# Antibody Fv replacements against a glutaredoxin-like domain

The target is a glutaredoxin-like domain from Pseudomonadota. The antibody's site on it spans a helix, a neighbouring strand and nearby loops.

Target sequence: MMKVDPAIDLVVYGREACHLCEQMVQALKQHQSRLSFDFQVIDIDTDSQLVSRYNDKVPVLMSLSGQKEICRYYLDTSALDDYLASFR

Starting Fv: VH: EVQLVESGGGLVRPGRSLRLSCTVSGFRIRRSSLSWVRQAPGKGLEWISFIRVIVPGETKEYAASVKGRFTISRDDSKNIAYLQMNSLKTEDTAVYYCTRLRLTWISPDSGGEIFVWGQGTTVTVSS VL: DIQMTQSPSSLSASVGDRVTITCRTSQDISKNLAWYQQKPGKAPKLLIFDASLLQTGVPSRFSGSGSGTVFTLTISSLQPEDFAAYYCQQYKNSLLTFGQGTRLEIK

Co-folded model of the target and the binder:
């Protein structure tokens, strides 16, 4: 159901009090100044399946429409740019 | 290439209605959070409403000064957001800006900073 | 609602001066604060977000600091293009609020 054209495509799986999560979000906000995209952060602690999957492995930048991981821990701007270019 | 272009401003008498449009290019409003901010002549900035997308659906917020009178909406197929302004008062006289928000966390209680502004459209409410 | 108070309300300064503008909040907003610049007849633009992070394209003479209830915007060496109005904005919660503004004028 969520695969065909989700309203939110790019998400960060993260949690509060997470230094790397904060850094990835800050980098994404800076990158938004250069390229047109939106993202949101999902707090994994609100969903037990997400905790089971990602507990010590956040942050993760995901494409929900592409059902794939773009990068984790640190923003890979080349990977993000390649992903965004594939939807020209 | 991201642009927000407001339209629909004008002169209107108190008690009447007006609909502002915000035509968006360079991104899809379906995936974005938008807001309206106004500035009365010679005054500061006042946030008045936003619409954001969460899965599933959307949420809307309004400042107390306009709640019950103004309605924010969007037409995803046209990439246009709207502000329906009913029961207009002279105090509603302002430049109205369409803006793009960074609503980062998916939470009904969270806010965000504005990082893109339109050029504004002027609404004058006068007898 | 979270109330935002800027000080000073206006100030005059010369090119080359160091200027500090303060924003105080009625509640702890952590680092959820942005600063905007608005030149006459123009839309505002984002300068600083998350209290201290410089928006891409903003000159490095602008800086922000603070957390909790007191925040500052500093311009280290004023340039002629910096004479404008400045606003703080909190986004701790969904009812967004701005400070009343600070008008920076040439002396």
């Amino acid at each position: 159901m969520m695969k065909v054209d989700p309203a939110i495509d790019l998400v960060v799986y993260g949690r509060e009090a997470c230094h790397l999560c904060e850094q990835m979000v800050q980098a994404l906000k800076q990158h938004q100044s250069r390229l047109s995209f939106d993202f949101q952060v999902i707090d994994i602690d609100t969903d037990s399946q997400l905790v089971s999957r990602y507990n010590d492995k956040v942050p993760v930048l995901m494409s929900l429409s592409g059902q794939k991981e773009i990068c984790r821990y640190y923003l890979d701007t080349s990977a993000l740019d390649d992903y965004l270019a594939s939807f020209r | 290439e991201v642009q927000l272009v407001e339209s629909g401003g004008g002169l209107v008498r108190p008690g009447r209605s007006l609909r502002l449009s915000c035509t968006v290019s360079g991104f899809r409003i379906r995936r974005s959070s938008l807001s309206w901010v106004r500035q009365a002549p010679g005054k500061g900035l006042e946030w008045i409403s936003f619409i954001r997308v969460i899965v599933p659906g959307e949420t809307k917020e309004y400042a107390a000064s306009v709640k019950g009178r103004f309605t924010i909406s969007r037409d995803d197929s046209k990439n246009i957001a709207y502000l329906q302004m009913n029961s207009l008062k002279t105090e509603d006289t302002a430049v109205y800006y369409c803006t793009r928000l960074r609503l980062t966390w998916i939470s009904p209680d969270s806010g965000g900073e504005i990082f893109v502004w339109g050029q504004g459209t002027t609404v004058t409410v006068s007898s | 609602d979270i109330q935002m108070t800027q000080s000073p309300s206006s100030l005059s300064a010369s090119v080359g001066d160091r200027v500090t503008i303060t924003c105080r909040t009625s509640q702890d907003i952590s680092k959820n604060l942005a600063w905007y610049q608005q030149k006459p007849g123009k839309a505002p633009k984002l300068l600083i977000f998350d209290a201290s992070l410089l928006q891409t394209g903003v000159p490095s003479r602008f800086s922000g600091s603070g957390s909790g209830t007191v925040f500052t915007l500093t311009i280290s060496s004023l340039q002629p293009e910096d004479f404008a109005a400045y606003y703080c904005q909190q986004y701790k919660n969904s009812l967004l609020t701005f400070g009343q503004g600070t008008r920076l004028e040439i002396k």

Numbering is sequential along each chain. H: and L: mark the antibody's heavy and light chains, and unprefixed residues belong to the target. All structures and effects on binding come from computation, not experiment.

Initially, CDR-H3 lies along the strand around Val41, CDR-H1 meets the loops bearing Asp5 and Asp38, and CDR-L2 faces the helix around Lys29. Each mutant is built on and compared with the current lead, the best design so far.

## H:p.Arg52Lys/H:p.Leu103Ile

H:Arg52 in CDR-H2 has no persistent target contact, while H:Leu103 in CDR-H3 grazes Phe39 and Gln40. Given these replacements, the mutant is expected to surpass the starting design in binding, and it becomes the current lead.

H:Ile103 makes a backbone hydrogen bond to Gln40, and neighbouring H:Thr104 trades contact with Phe39 for packing and a hydrogen bond with Lys29. The β-branched isoleucine may favor an extended backbone, although H:Lys52, still without a target partner, could contribute indirectly.

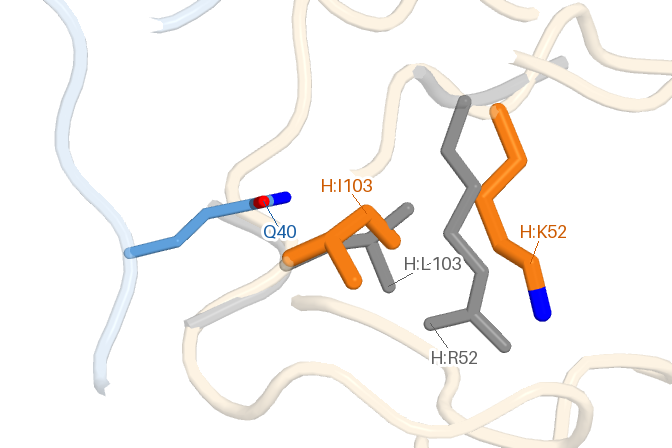
H:p.Arg52Lys/H:p.Leu103Ile is shown with Gln40, with old side chains gray, new ones orange and the target blue. The close-ups each come from a single predicted structure, whose polar contacts are dashed; the text goes by what most predictions agree on, which may be fewer bonds.

## H:p.Arg30Gly

H:Arg30 in CDR-H1 forms a salt bridge with Asp5 and hydrogen-bonds to its backbone. The glycine mutant is predicted to bind about as well as the current lead and is not kept.

Both interactions disappear, as does the packing of H:Arg102 against Gln32. The bridge may be dispensable because H:Arg31 also pairs with Asp5.

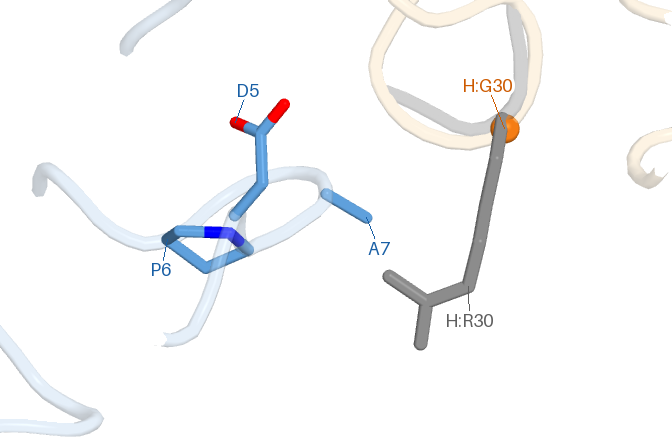
H:p.Arg30Gly is shown beside Asp5, Pro6 and Ala7.

## H:p.Ile106Val

H:Ile106 in CDR-H3 rests against Gln40, Val41 and Ile42, its backbone hydrogen-bonded to that of Val41. Put simply, valine is predicted to make the binder stick more tightly, and it is carried forward.

H:Val106 keeps all these contacts with a smaller, still β-branched side chain, while H:Arg102 stops packing against Gln32. The contacts do not explain the gain.

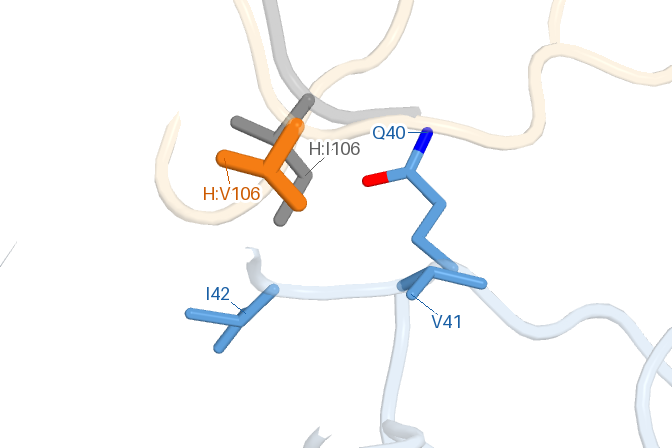
H:p.Ile106Val is shown against Gln40, Val41 and Ile42.

## H:p.Phe115His/L:p.Leu53Ile

H:Phe115 in CDR-H3 brushes Gln32, and L:Leu53 in CDR-L2 leans on Gln26. With both replaced, predicted binding goes down sharply, so the current lead stands.

Both new residues keep those contacts, but H:Arg102 exchanges its hydrogen bond to Gln32 for packing, and H:Arg30 leaves Ala7. The smaller, more polar histidine may support CDR-H3 poorly, though the light-chain replacement could also be responsible.

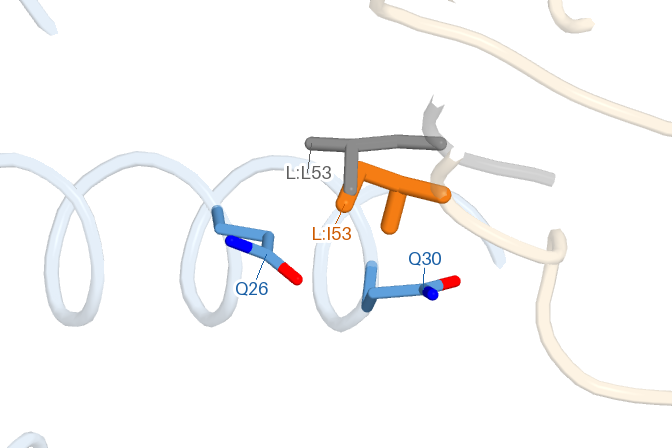
L:p.Leu53Ile is shown with Gln26 and Gln30.

## L:p.Leu54Ser

L:Leu54 in CDR-L2 makes a backbone hydrogen bond to Gln30. With serine here, binding is expected to stay level with the current lead, which keeps its leucine.

L:Ser54 only skims Gln30, suggesting that neither this bond nor the leucine side chain contributes much.

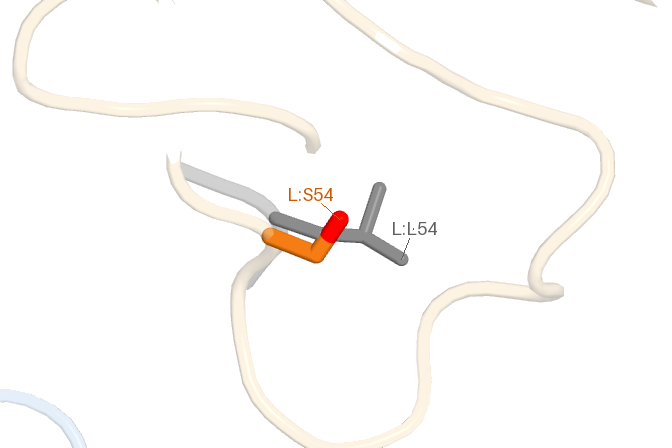
L:p.Leu54Ser is shown with no target residue near enough to draw.

## H:p.Ile103Asn/L:p.Phe49Val

H:Ile103 hydrogen-bonds through its backbone to Gln40, and framework residue L:Phe49 covers Lys29 and Gln30. Once both replacements are in the sequence, predicted affinity is much lower, and neither is retained.

H:Asn103 lacks the backbone bond, L:Val49 hardly reaches Lys29, and H:Arg31 loses its polar contacts with Asp5, Pro6 and Ala7. H:Arg100 gains a hydrogen bond to Ser36, but loosening along strand, helix and loop probably outweighs it.

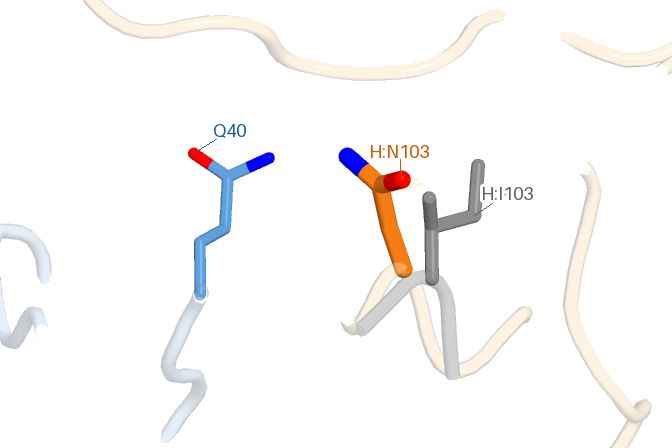
H:p.Ile103Asn is shown next to Gln40.

## H:p.Arg31Trp

H:Arg31 in CDR-H1 forms a salt bridge with Asp5, hydrogen-bonds to the Pro6 and Ala7 backbones, and lies against Ala7. Given tryptophan instead, the mutant is expected to fall far short of the current lead in binding and is dropped.

No reliable bound arrangement emerges, so its contacts are unknown. A bulky, neutral ring probably cannot replace arginine's charge and multiple hydrogen-bond donors.

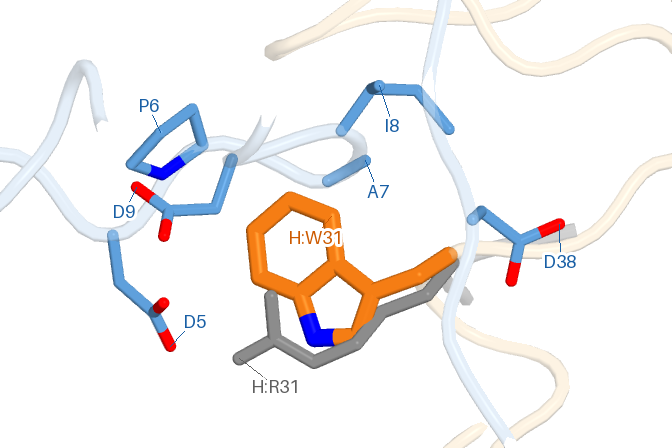
H:p.Arg31Trp is laid onto the earlier design's pose, near Asp5, Pro6, Ala7 and Asp38.

## H:p.Arg102Asp/H:p.Glu113Gln

In CDR-H3, H:Arg102 lies against the like-charged Lys29 and hydrogen-bonds to its backbone and to Gln32, while H:Glu113 forms a salt bridge with Lys29. The double mutant is predicted to bind far worse and is set aside.

Its placement is too uncertain to assign contacts. Aspartate removes a repulsion but may be too short to reproduce arginine's bonds, and glutamine gives up the charge that pairs with Lys29. Either could account for the loss.

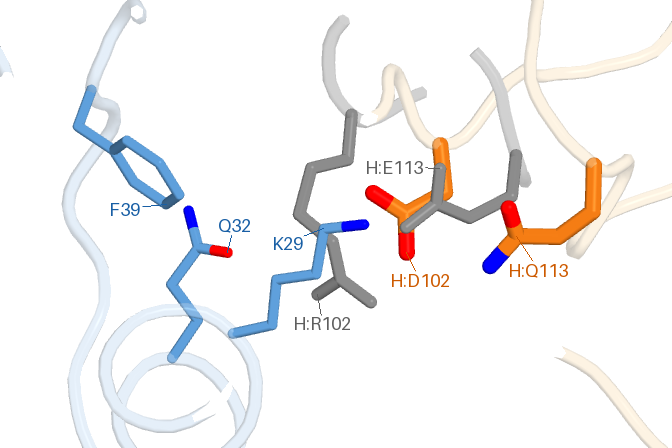
H:p.Arg102Asp/H:p.Glu113Gln is shown with Lys29, Gln32 and Phe39.

## H:p.Arg31Glu/L:p.Thr56Ile

H:Arg31 holds the loop from Asp5 to Ala7, and L:Thr56 in CDR-L2 hydrogen-bonds to Gln30 and Ser33. Put simply, this pair is predicted to make the binder stick much less tightly, and it is not adopted.

The antibody shifts on the target. H:Glu31 retains only packing with Ala7, L:Ile56 makes nonpolar contact with Ser33, Arg34 and Leu35, and CDR-H1 loses hydrogen bonds to Ser36 and Asp38. Repulsion from Asp5 and the missing threonine hydroxyl are both plausible causes.

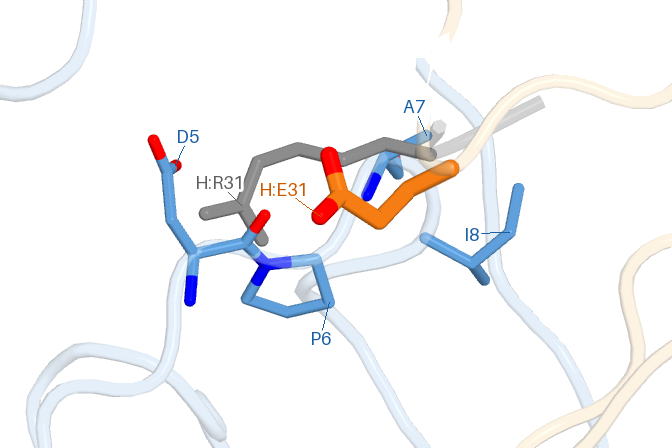
H:p.Arg31Glu is shown with Asp5, Pro6, Ala7 and Ile8, the old binder laid onto the new pose.

## H:p.Pro56Gly/H:p.Phe115Tyr

H:Pro56 in CDR-H2 makes no lasting target contact, and H:Phe115 lightly touches Gln32. With these replacements, computed binding goes up, and the mutant becomes the current lead.

H:Gly56 also lacks a target partner, and H:Tyr115 just reaches Gln32 and Asp38. H:Ile54 now settles against Gln40, while H:Arg31 loses its bond to the Ala7 backbone. Glycine may let CDR-H2 adjust, and tyrosine's hydroxyl may suit its polar neighbours, but their effects cannot be separated.

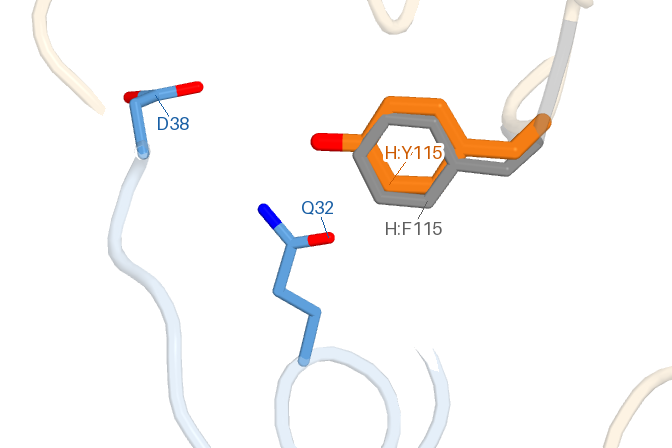
H:p.Phe115Tyr is shown with Gln32 and Asp38.

## H:p.Thr104Ser

H:Thr104 in CDR-H3 nestles against Lys29 and Val41, hydrogen-bonding to the former and pairing backbones with the latter. With serine, binding is expected to decrease relative to the current lead, so threonine stays.

H:Ser104 preserves the hydrogen bonds but loses the packing. Threonine's methyl group therefore seems to fill useful space between helix and strand.

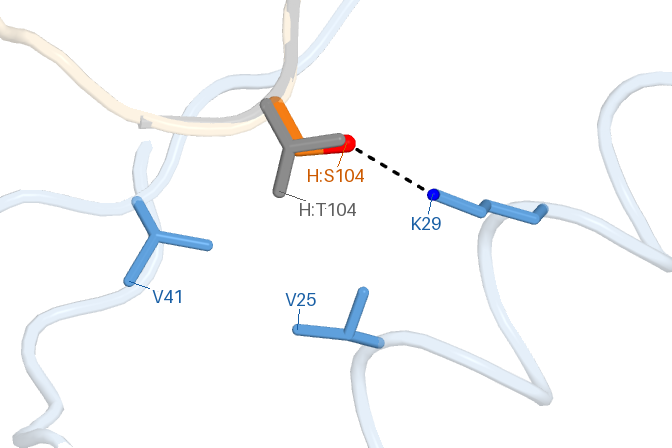
H:p.Thr104Ser is shown among Val25, Lys29 and Val41.

## H:p.Val53Gln/L:p.Phe49Tyr

H:Val53 in CDR-H2 touches Ile8 and makes a backbone hydrogen bond to Gln40, while L:Phe49 rests on Lys29. Once both are replaced, modelled affinity is far lower, and the current lead is unchanged.

The complex cannot be modelled with confidence. Polar glutamine may suit Ile8 poorly, or tyrosine's hydroxyl may crowd the helix.

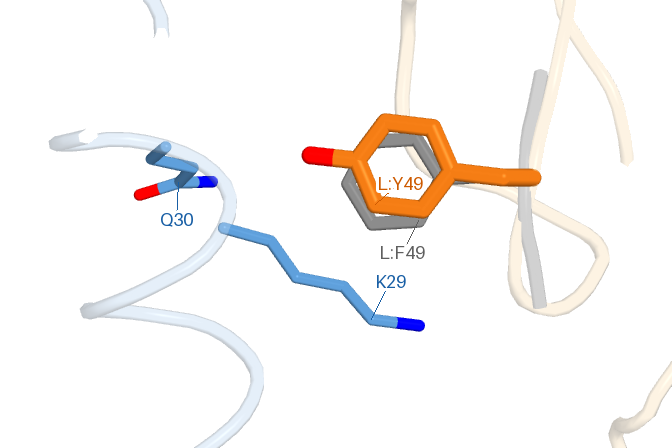
L:p.Phe49Tyr is shown beside Lys29 and Gln30.

## H:p.Ser32Tyr/L:p.Asp50Trp

H:Ser32 in CDR-H1 has marginal contact with Asp38, and L:Asp50 in CDR-L2 forms a salt bridge with Lys29. Given two aromatic replacements, the mutant is expected to fall far short of the current lead in binding and is discarded.

H:Tyr32 still only grazes Asp38. L:Trp50 lies against Lys29 and hydrogen-bonds to Gln26, but the salt bridge is gone, as is the bond from H:Gly26 to Ser36. New packing here and elsewhere apparently cannot offset the lost charge pair or the added bulk.

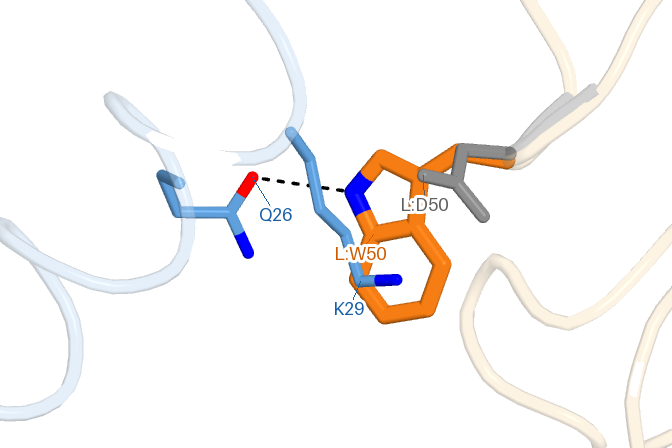
L:p.Asp50Trp is shown with Gln26 and Lys29, the old binder laid onto the new pose.

## H:p.Ser32Arg/H:p.Tyr115His

H:Ser32 and H:Tyr115 both brush Asp38, and the tyrosine also skims Gln32. This mutant is predicted to bind much worse and is not carried forward.

H:Arg32 gains packing and a salt bridge with Asp38, but H:His115 has no stable contact, H:Trp105 leaves Arg15, and H:Arg30 loses its bond to the Asp5 backbone. Both mutants containing H:His115 fare badly, as do both enlarging H:Ser32, so either replacement may be at fault.

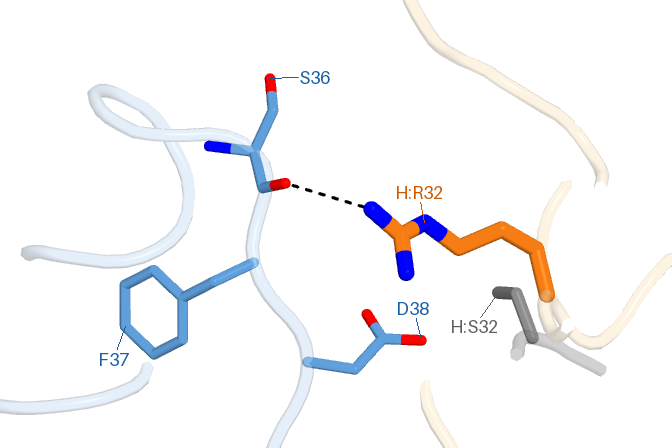
H:p.Ser32Arg is shown with Ser36, Phe37 and Asp38.

## H:p.Ile29Val

H:Ile29 in CDR-H1 has no regular contact with the target. Put simply, the valine mutant is predicted to stick just as before, and the current lead stays.

H:Val29 likewise has no target partner, which probably explains the indifference.

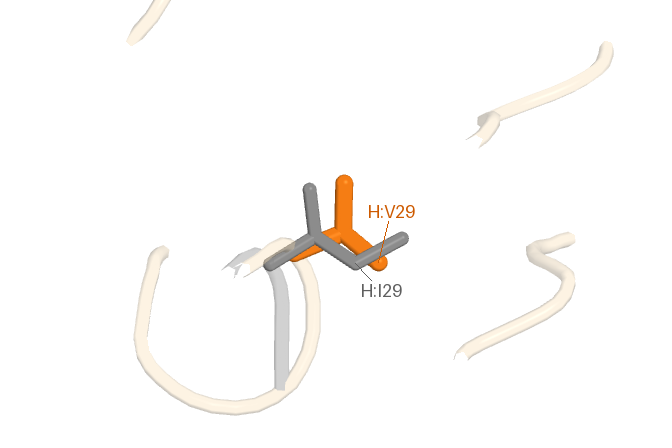
H:p.Ile29Val is shown with no target residue within drawing distance.

## The resulting design

The best design overall carries H:p.Arg52Lys/H:p.Pro56Gly/H:p.Leu103Ile/H:p.Ile106Val/H:p.Phe115Tyr and the original light chain. It is predicted to bind far better than the starting Fv, with a confidently modelled interface.

Final Fv: VH: EVQLVESGGGLVRPGRSLRLSCTVSGFRIRRSSLSWVRQAPGKGLEWISFIKVIVGGETKEYAASVKGRFTISRDDSKNIAYLQMNSLKTEDTAVYYCTRLRITWVSPDSGGEIYVWGQGTTVTVSS VL: DIQMTQSPSSLSASVGDRVTITCRTSQDISKNLAWYQQKPGKAPKLLIFDASLLQTGVPSRFSGSGSGTVFTLTISSLQPEDFAAYYCQQYKNSLLTFGQGTRLEIK

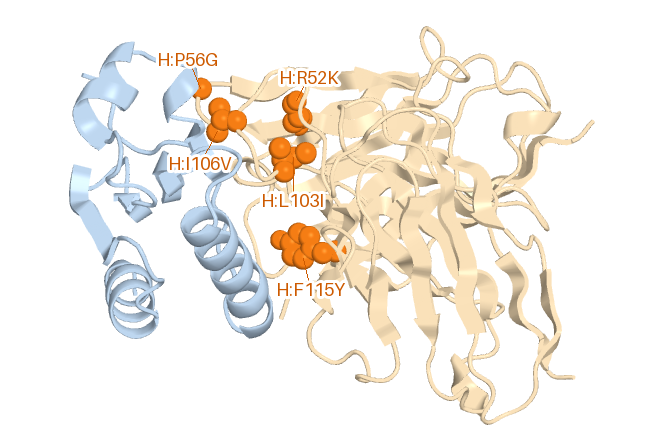
The final complex shows the target in pale blue, the binder in pale orange and the replaced side chains as orange spheres.

## What this target wants from a binder

Along the strand, the predictions favor a CDR-H3 that hydrogen-bonds through its backbone to Gln40 and Val41 and carries β-branched side chains: H:Ile103, H:Thr104 and H:Val106. H:Trp105 adds broad packing, though it is never varied.

At the N-terminal loop, they favor positively charged H:Arg31 facing Asp5, whereas H:Arg30 appears optional. Nonpolar H:Val53 and H:Val55 cover Ile8.

At the helix, the favored design surrounds Lys29 with acidic H:Glu113 and L:Asp50 and aromatic L:Phe49, while H:Arg102 and L:Thr56 supply hydrogen bonds and H:Tyr115 sits at the margin.

The predictions argue against tryptophan in place of H:Arg31 and against trimming H:Thr104. On evidence from paired replacements only, they also disfavor reversing the charge of H:Arg31, removing the acids around Lys29, changing L:Phe49, enlarging H:Ser32 and introducing H:His115. A new salt bridge or extra packing does not guarantee better predicted binding when existing contacts are lost.